Fitting a nanobody to a Gcp-like domain

A largely helical protein surface that mixes greasy, hydroxyl-bearing and charged side chains poses a chemical problem: a binder must cover the nonpolar groups without stranding polar ones away from water. The surface here belonged to a Gcp-like domain-containing protein from Exiguobacterium, and the binder was a nanobody. Every structure and every verdict on binding below came from computation, and none from experiment.

Target sequence: MKQLMIDTATTRLSVALSEHGQIQAEATVMVSKNHAVTLMPMIEQLMNAVKWTPTELERIVVTTGPGSYTGIRIGVTTAKTLAYTLQLPLVGVSALHLMAAAPNTELPVVALIDARRGNAYIGHYQQNEAVTPDRHASVAAWLEANITGPFVVVGDVEPFRDVLASYDYTEAPAAHSYGRASDLVALGDVTDDVHAFEPEYLRLAEAEAKWLEGQNNG

Starting nanobody: EVQVVESGGGLVQPGGSLRLSCAASGFSFSSYNVIVGWYRQAPGNQHERVAIIAWLGFPYYPDSVKGRFTISRDNAKNTGYLQMNSLKSEDTAVYYCATLRFPDISDEPTYWGQGTQVTVSS

Folding the sequences together gives this model.
Amino acid sequence: MKQLMIDTATTRLSVALSEHGQIQAEATVMVSKNHAVTLMPMIEQLMNAVKWTPTELERIVVTTGPGSYTGIRIGVTTAKTLAYTLQLPLVGVSALHLMAAAPNTELPVVALIDARRGNAYIGHYQQNEAVTPDRHASVAAWLEANITGPFVVVGDVEPFRDVLASYDYTEAPAAHSYGRASDLVALGDVTDDVHAFEPEYLRLAEAEAKWLEGQNNG
Amino acid sequence: EVQVVESGGGLVQPGGSLRLSCAASGFSFSSYNVIVGWYRQAPGNQHERVAIIAWLGFPYYPDSVKGRFTISRDNAKNTGYLQMNSLKSEDTAVYYCATLRFPDISDEPTYWGQGTQVTVSS
Repeated sequence: MKQLMIDTATTRLSVALSEHGQIQAEATVMVSKNHAVTLMPMIEQLMNAVKWTPTELERIVVTTGPGSYTGIRIGVTTAKTLAYTLQLPLVGVSALHLMAAAPNTELPVVALIDARRGNAYIGHYQQNEAVTPDRHASVAAWLEANITGPFVVVGDVEPFRDVLASYDYTEAPAAHSYGRASDLVALGDVTDDVHAFEPEYLRLAEAEAKWLEGQNNG
Repeated sequence: EVQVVESGGGLVQPGGSLRLSCAASGFSFSSYNVIVGWYRQAPGNQHERVAIIAWLGFPYYPDSVKGRFTISRDNAKNTGYLQMNSLKSEDTAVYYCATLRFPDISDEPTYWGQGTQVTVSS
């Protein structure tokens, strides 16, 4: 299975290609100023590097958020455009799930995206499975309700250090403290938030048929 | 206001070639989410999508035209193209260009041209 993986949920822009669960190519721009003009050329360059044609793709995996509103819309819209054009399945993966996959640990992972005033978007995963659903919540209240043992924390740790101090936690190493598109490699198979795009690739034909019915009536 | 205008249709013998153009105004092709497609309708038939292309060159073709038709686009000119080679009598139809900005939700209108006739006849 040849798949394209896209993450644009932050200022980082990340793309990867995999075949049979093995990463074939990847690129990450750590500070992308304009995802909209960078993403498609990056995908094309990676595919050229591994000598894949567009028709050889079999699935697209994209992060759906939370994160940068503009960044997510560019990535998701690009992924939907490609999946529609190439008639491919499209899988959406939480950006929190992606971040939680980066540390590659057997411990529970808590992914945090700061939402201000002691709140965060919180992911809770172990071995790539959700332990509890993604939530927007007070970090203090969430930890008290959901944490019973050791865990790894990833993402926006700094705003929450005082709250975390009474818990048995480890910060992910710097190299594994953020998600890359290559960390999506297995998540397309295990995410509960899967929406195959297969029924939707007929939508343009249906819209066209409706439009032409209007033309014929005039 | 958006306008889409096809050109390049005409009468051609079997085995011949035509190149269709699709000029858009009031609508920019420079966005990453713009799809350009070519559709055709013969008398008594439903529409058939014969080519579609994403922003920079991810084309798709049905088996009926694969290897004979080539879609392309020039984003700077807001123009799409359909190169049709090895034409057959069954390719006779009205050809429509469609452009679409692909939103998060499929409520963006598709912009259609009025069509250009292609006739393949000996």

Residues are numbered sequentially along each chain, without an antibody numbering scheme. Each mutant was made from the parent sequence, meaning the best nanobody up to that point. The first parent could not be placed reliably on the target.

1. The affinity of the mutant with I52→S and F58→V was predicted to sink below that of the parent sequence. Both changes removed nonpolar bulk from the CDR2 loop. Neither design had a trustworthy binding geometry, so contacts could not explain the difference.

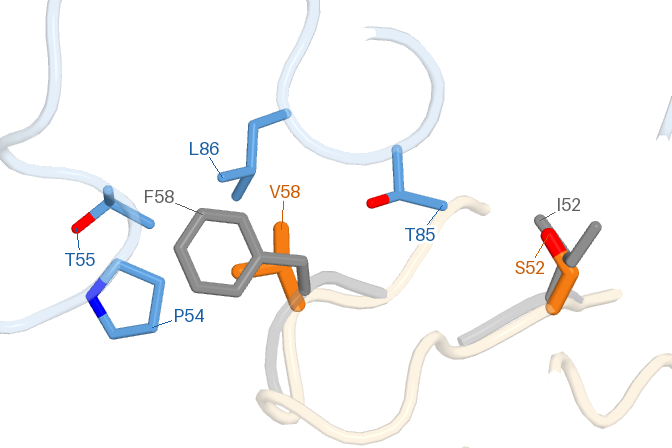
F58→V and I52→S near target P54, T55, T85 and L86, with old side chains gray, new ones orange and target residues blue. These views use one predicted model apiece and draw its polar contacts as dashes; some don't hold up in repeat predictions, and the text doesn't count them.

2. Set against the parent sequence, I35→T, W55→V, F58→Y and T110→I together gave worse computed binding. These changes spanned all three CDR loops, but the placement remained uncertain and offered no structural explanation.

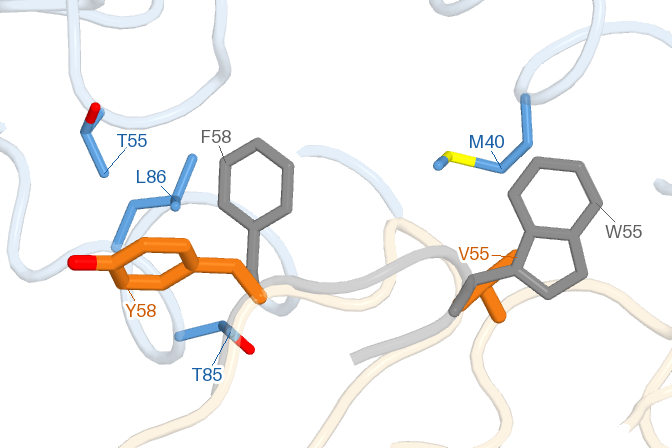
F58→Y and W55→V beside target M40, T55, T85 and L86.

3. The prediction for Y32→S, I35→A, P103→V and I105→Q was greatly strengthened binding, and this mutant became the parent sequence. A well-defined complex appeared. In CDR1, S32 hydrogen-bonded to target T78 and rested against it, while A35 grazed target T81 and T85. In CDR3, V103 made a backbone hydrogen bond to target K80, which Q105 just reached. Smaller CDR1 side chains may have let the threonine-rich helix approach, and losing proline may have freed the CDR3 backbone, but no single change could be credited.

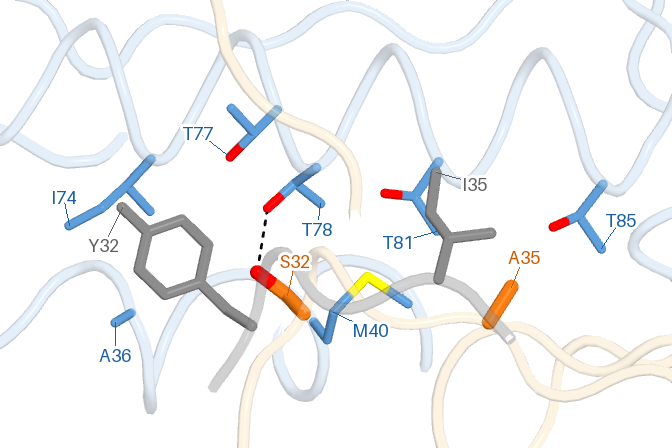
Y32→S and I35→A with target residues including T77, T78, T81 and T85.

4. With F58→L included, the binder was expected to fall far short of the parent sequence. F58 had nestled among target M40, I43, E44, M47, P54 and L82, a mostly hydrophobic patch. With leucine, no dependable complex emerged. Greasiness alone was apparently insufficient, and the patch probably needed the breadth of the ring.

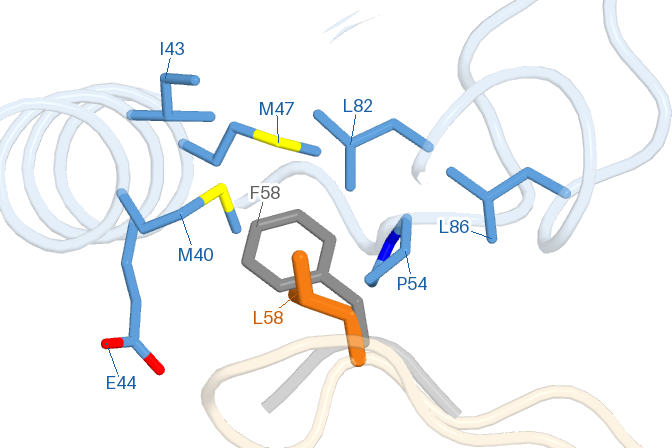
F58→L among target M40, I43, E44, M47, P54, L82 and L86.

5. With V34→A, Y60→F, L100→I and F102→I, the modelled complex seemed far more loosely bound. In the parent, V34 had brushed target T81, Y60 had hydrogen-bonded to target Q87, and L100 and F102 had both leaned on target Y84, with F102 also covering target K80 and T81. The mutant could not be positioned reliably. Losing the hydroxyl at 60 or the ring at 102 were plausible causes, though neither was tested alone.

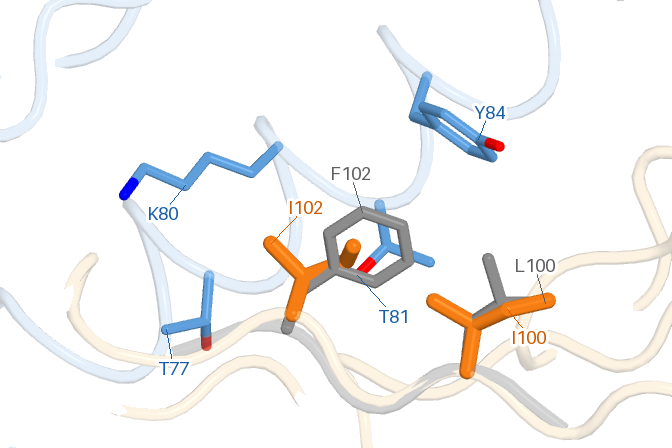
F102→I and L100→I next to target T77, K80, T81 and Y84.

6. The predicted affinity of the S32→F, N33→R, A35→F and L100→H mutant dropped far below the parent's, and its binding mode was unresolved. The three compact CDR1 residues had faced target T77, T78, T81 and T85, so bulky replacements probably crowded that helix. Histidine also offered a more polar partner for target Y84 than leucine had.

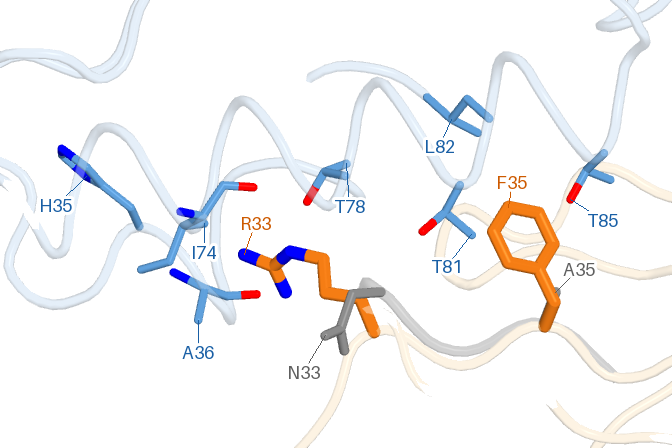
N33→R and A35→F with target residues including I74, T78, T81 and T85.

7. Compared with the parent sequence, the mutant carrying I53→L, Y60→N, F102→T and V103→W was computed to bind far worse. I53 and Y60 had met target T85 and Q87 respectively, while F102 and V103 had both engaged target K80. No credible arrangement remained. Removing one CDR3 ring and adding a larger one next door may have spoiled the loop's fit.

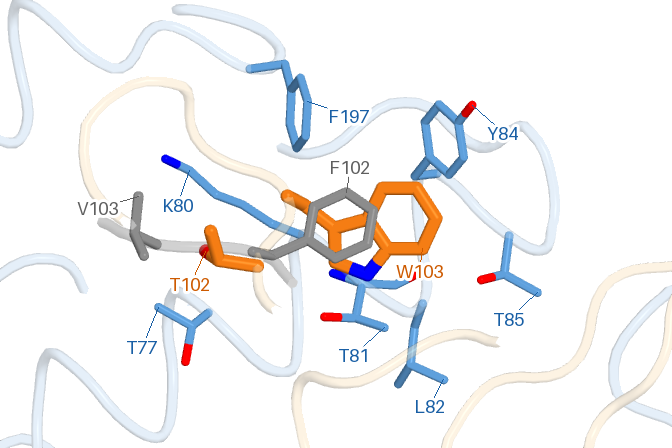
V103→W and F102→T with target residues including K80, T81, Y84 and F197.

8. The forecast for F58→Y was sharply weakened binding. One added hydroxyl was enough to leave the nanobody without a convincing placement. The patch around target M40, I43 and L82 presumably had no room for that group, or no hydrogen bond to repay its removal from water.

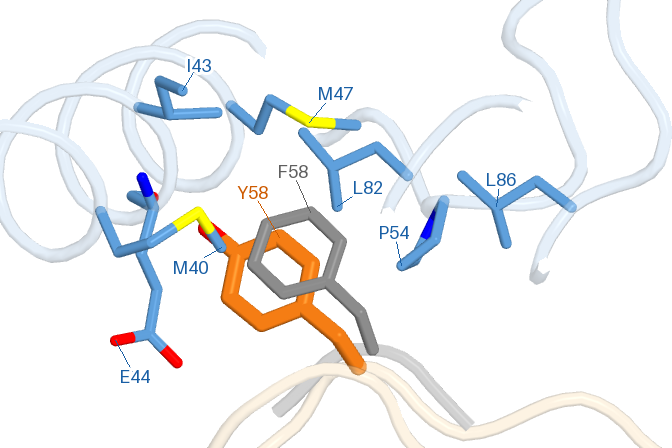
F58→Y amid target residues including M40, I43, P54 and L82.

9. As long as it carried A35→Y, the binder was expected to underperform the parent sequence badly. Alanine had made only glancing contact with target T81 and T85, yet tyrosine left the complex ill defined. A light contact need not mean spare room: this one probably marked a tight gap.

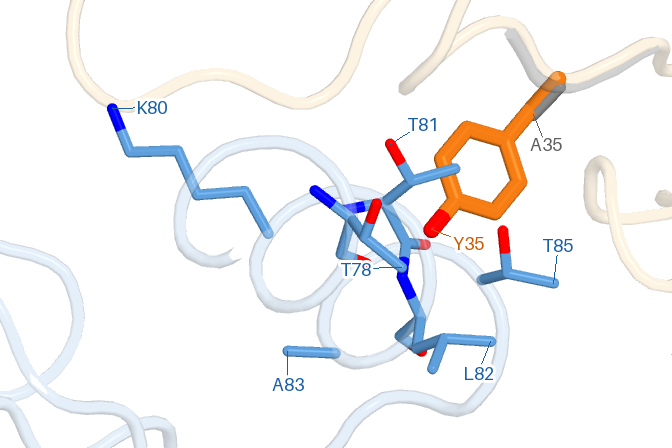
A35→Y facing target residues including T78, T81, L82 and T85.

10. With N33→T, F58→E, L100→Y and Q105→L, the computed association seemed much looser, with no reliable geometry. The parent's contacts from N33 to target T77 and from L100 to target Y84 may have suffered. Placing a carboxylate in a greasy patch near target E44 was a likely culprit, given how position 58 had responded to single changes.

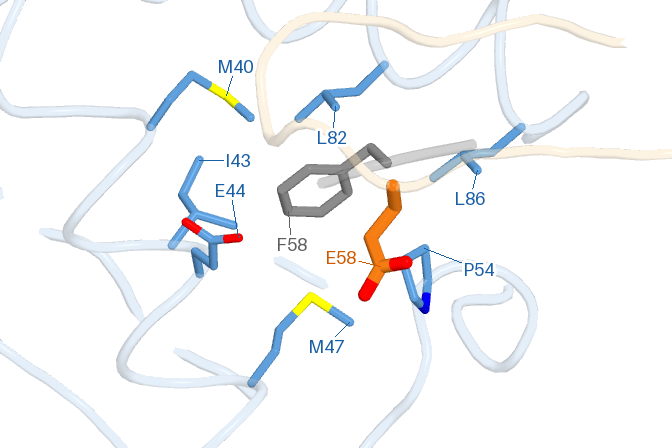
F58→E with target residues including M40, I43, E44 and L82.

11. The affinity of the S32→T, N33→D, Y60→F and D104→Q mutant was predicted to sink far below the parent's. T32 kept the hydrogen bond to target T78 but lost the packing, and F60 stayed against target Q87 without its hydrogen bond. D104 had lain against target R73 and made a backbone hydrogen bond to target K80, whereas Q104 only skimmed that region. These losses apparently outweighed a new salt bridge from D33 to target R73 and added contact between F58 and target L86.

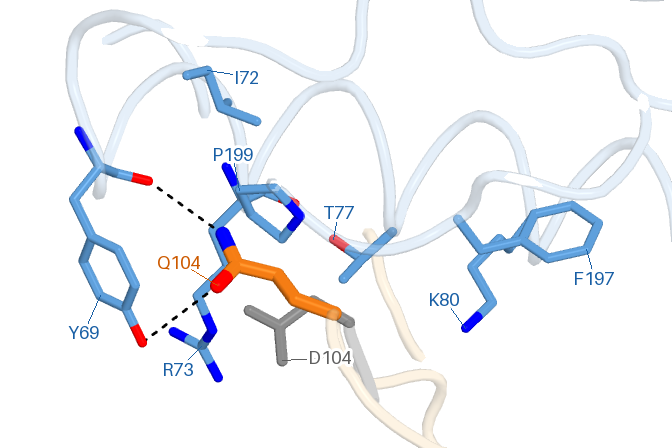
D104→Q near target residues including Y69, I72, R73, T77 and K80.

12. Relative to the parent sequence, W55→A, Y60→N, V103→I and Q105→R gave worse predicted binding. Alanine retained little of tryptophan's contact with target M40, and R105 found no lasting partner. N60 traded the contacts with target Q87 for a hydrogen bond to the backbone of target T85, while I103 preserved the backbone bond to target K80. Uncovering the methionine was a reasonable but unproven explanation.

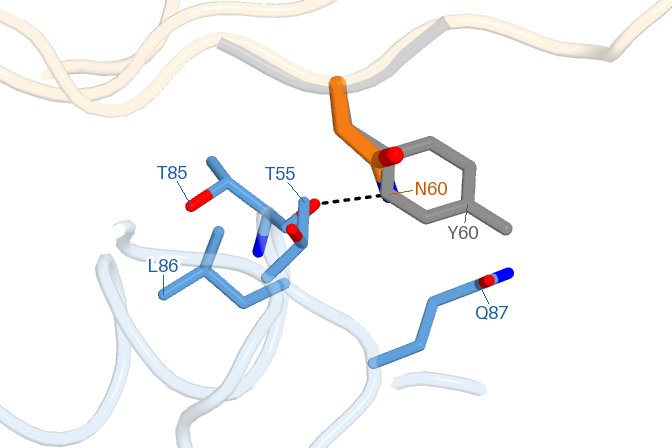
Y60→N beside target T55, T85, L86 and Q87.

13. The expectation for F58→R was much weaker binding. A flexible, charged side chain replaced the ring that had covered target M40, I43 and L82, and the nanobody's position became uncertain. As with leucine and tyrosine, the result suggested a site selective for both shape and nonpolar character.

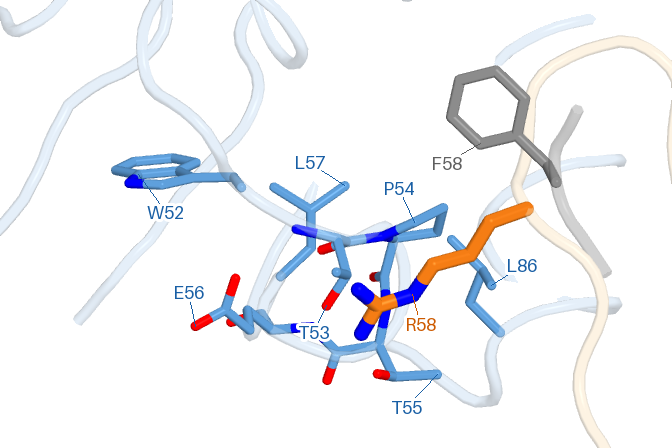
F58→R near target residues including P54, T55, E56 and L86.

14. With Q105→W included, the binder was predicted to track the parent sequence closely. Glutamine had hardly reached target K80, whereas tryptophan made a backbone hydrogen bond to it and lay against target T64, V76, L90 and H195. The nanobody shifted, bringing its Y39 and H47 onto target L204, with H47 also hydrogen-bonding to target E208. However, V103 lost its bond to target K80, and D104 its packing against target R73. Gains and losses seemed to cancel, and the change was not kept.

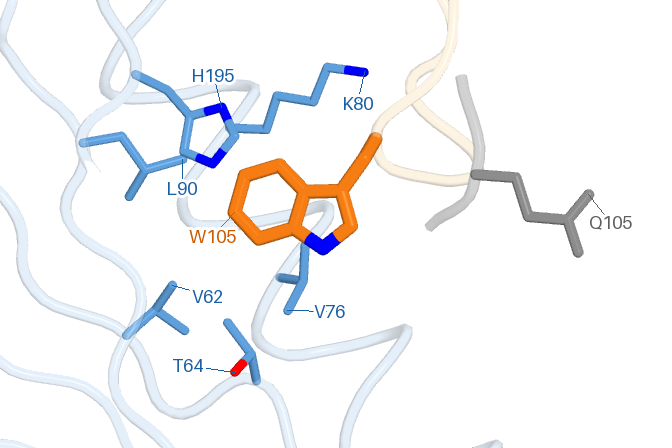
Q105→W among target V62, T64, V76, K80, L90 and H195.

15. With I52→L, the modelled complex appeared far less tightly bound. I52 had pressed against target Y84 and T85, and its isomer yielded no clear binding mode. Since size and hydrophobicity hardly differed, isoleucine's branching close to the backbone probably mattered, either for that contact or for the shape of CDR2.

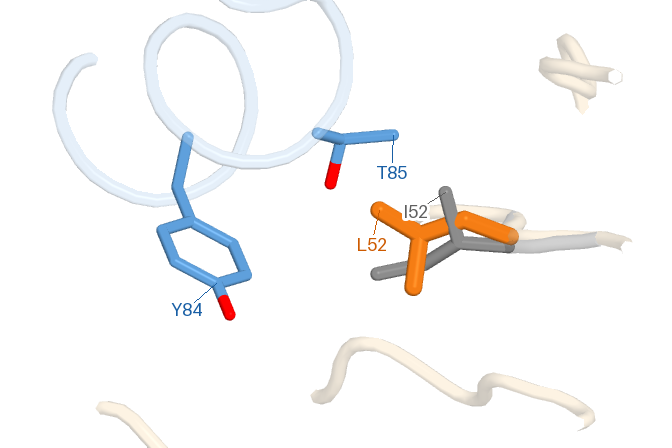
I52→L next to target Y84 and T85.

16. The computed affinity of the S32→F, N33→D, Y60→D and F102→L mutant fell far below the parent's, with no dependable placement. Phenylalanine could not reproduce serine's side-chain hydrogen bond to target T78, and the rings that had met target Q87 and Y84 were gone. Any of these losses could have contributed.

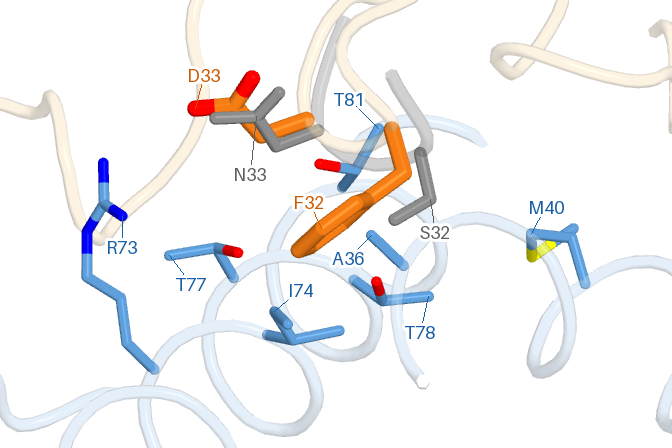
S32→F and N33→D with target residues including R73, T77, T78 and T81.

17. Against the parent sequence, Y60→N with V103→D gave better predicted binding, and both changes were carried forward. N60 again exchanged target Q87 for the backbone of target T85. D103 formed a salt bridge with target R73 in place of valine's backbone bond to target K80. D104 lost its packing against target R73 and its own backbone bond to target K80, but Q105 hydrogen-bonded to target Y69, and P109 and W112 settled against target L204 and E208 respectively. The new charge pair was an attractive explanation, since Y60→N had also appeared in poorer mutants, but neither change was isolated.

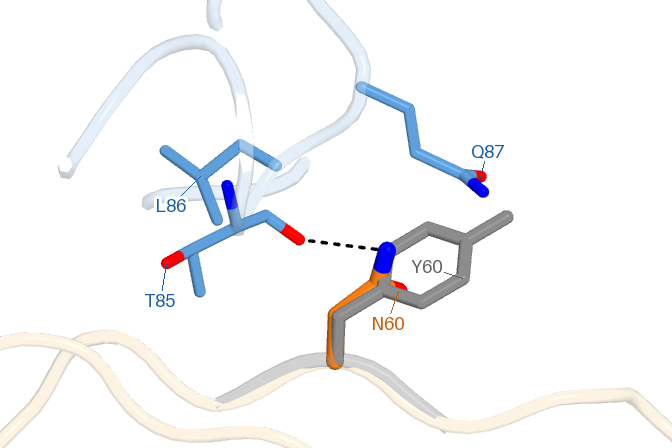
Y60→N alongside target T85, L86 and Q87.

18. The prediction for P59→D was stronger binding, and the change was kept. Proline had only grazed target L86, and aspartate only grazed target T55 and L86, so local contacts did not explain the gain. Elsewhere, D103 gained a backbone hydrogen bond to target K80, and D104 came to rest against target R73 and V76. The binder gave up its R49 salt bridge to target E208, its F58 contact with target M47 and its Q105 hydrogen bond to target Y69. Replacing the rigid proline may have let the interface resettle.

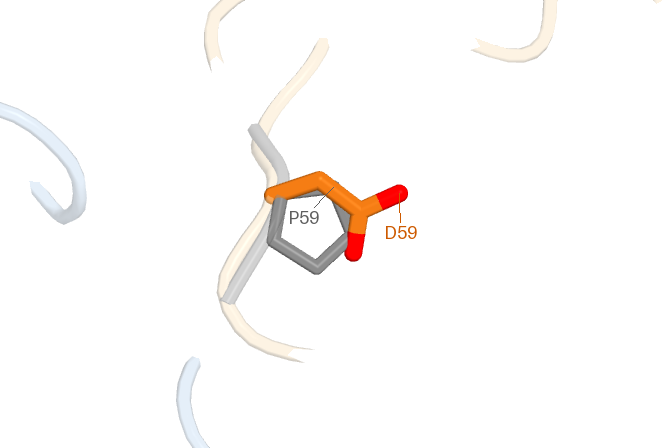
P59→D in close-up, with no target residue near enough to be drawn.

The best design overall combined Y32→S, I35→A, P59→D, Y60→N, P103→D and I105→Q. It had a confidently modelled interface and was predicted to bind far better than the starting nanobody.

Final nanobody: EVQVVESGGGLVQPGGSLRLSCAASGFSFSSSNVAVGWYRQAPGNQHERVAIIAWLGFDNYPDSVKGRFTISRDNAKNTGYLQMNSLKSEDTAVYYCATLRFDDQSDEPTYWGQGTQVTVSS

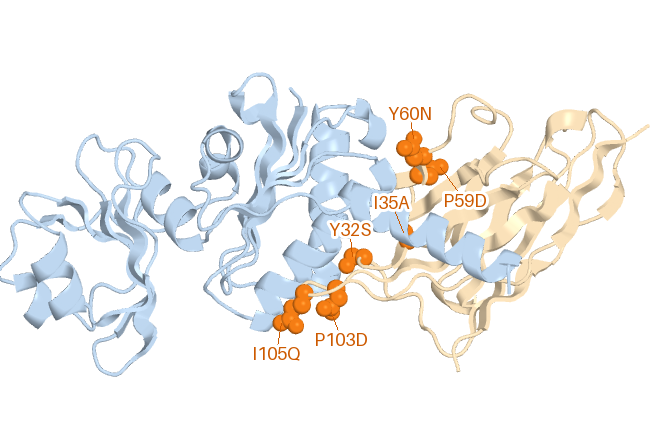
The whole final complex, with the target pale blue, the binder pale orange and side chains that differ from the start as orange spheres.

For this target, the predictions favored precisely shaped hydrophobic contacts. The clearest were phenylalanine at binder position 58, against target M40, I43, P54 and L82, and isoleucine at 52, against target Y84 and T85. Binder W55 added cover for target M40, as did L100 and F102 for target Y84. Small residues at 32, 33 and 35 suited the threonine-rich helix, with a hydroxyl at 32 for target T78.

Around that core, the favored design paired binder D103 and D104 with target R73, and D107 with target K80, although D107 also lay near the like charge of target E200. It carried aspartate at 59 and used N60 to reach the backbone of target T85, while framework residues Y39, H47, Y96 and W112 met the target's helical stretch from E208 to N216. The predictions argued against bulk at 35, added polarity or charge at 58, and even a conservative leucine at 52 or 58. They also gave no reward for a large side chain at 105 whose new contacts came at the cost of existing ones.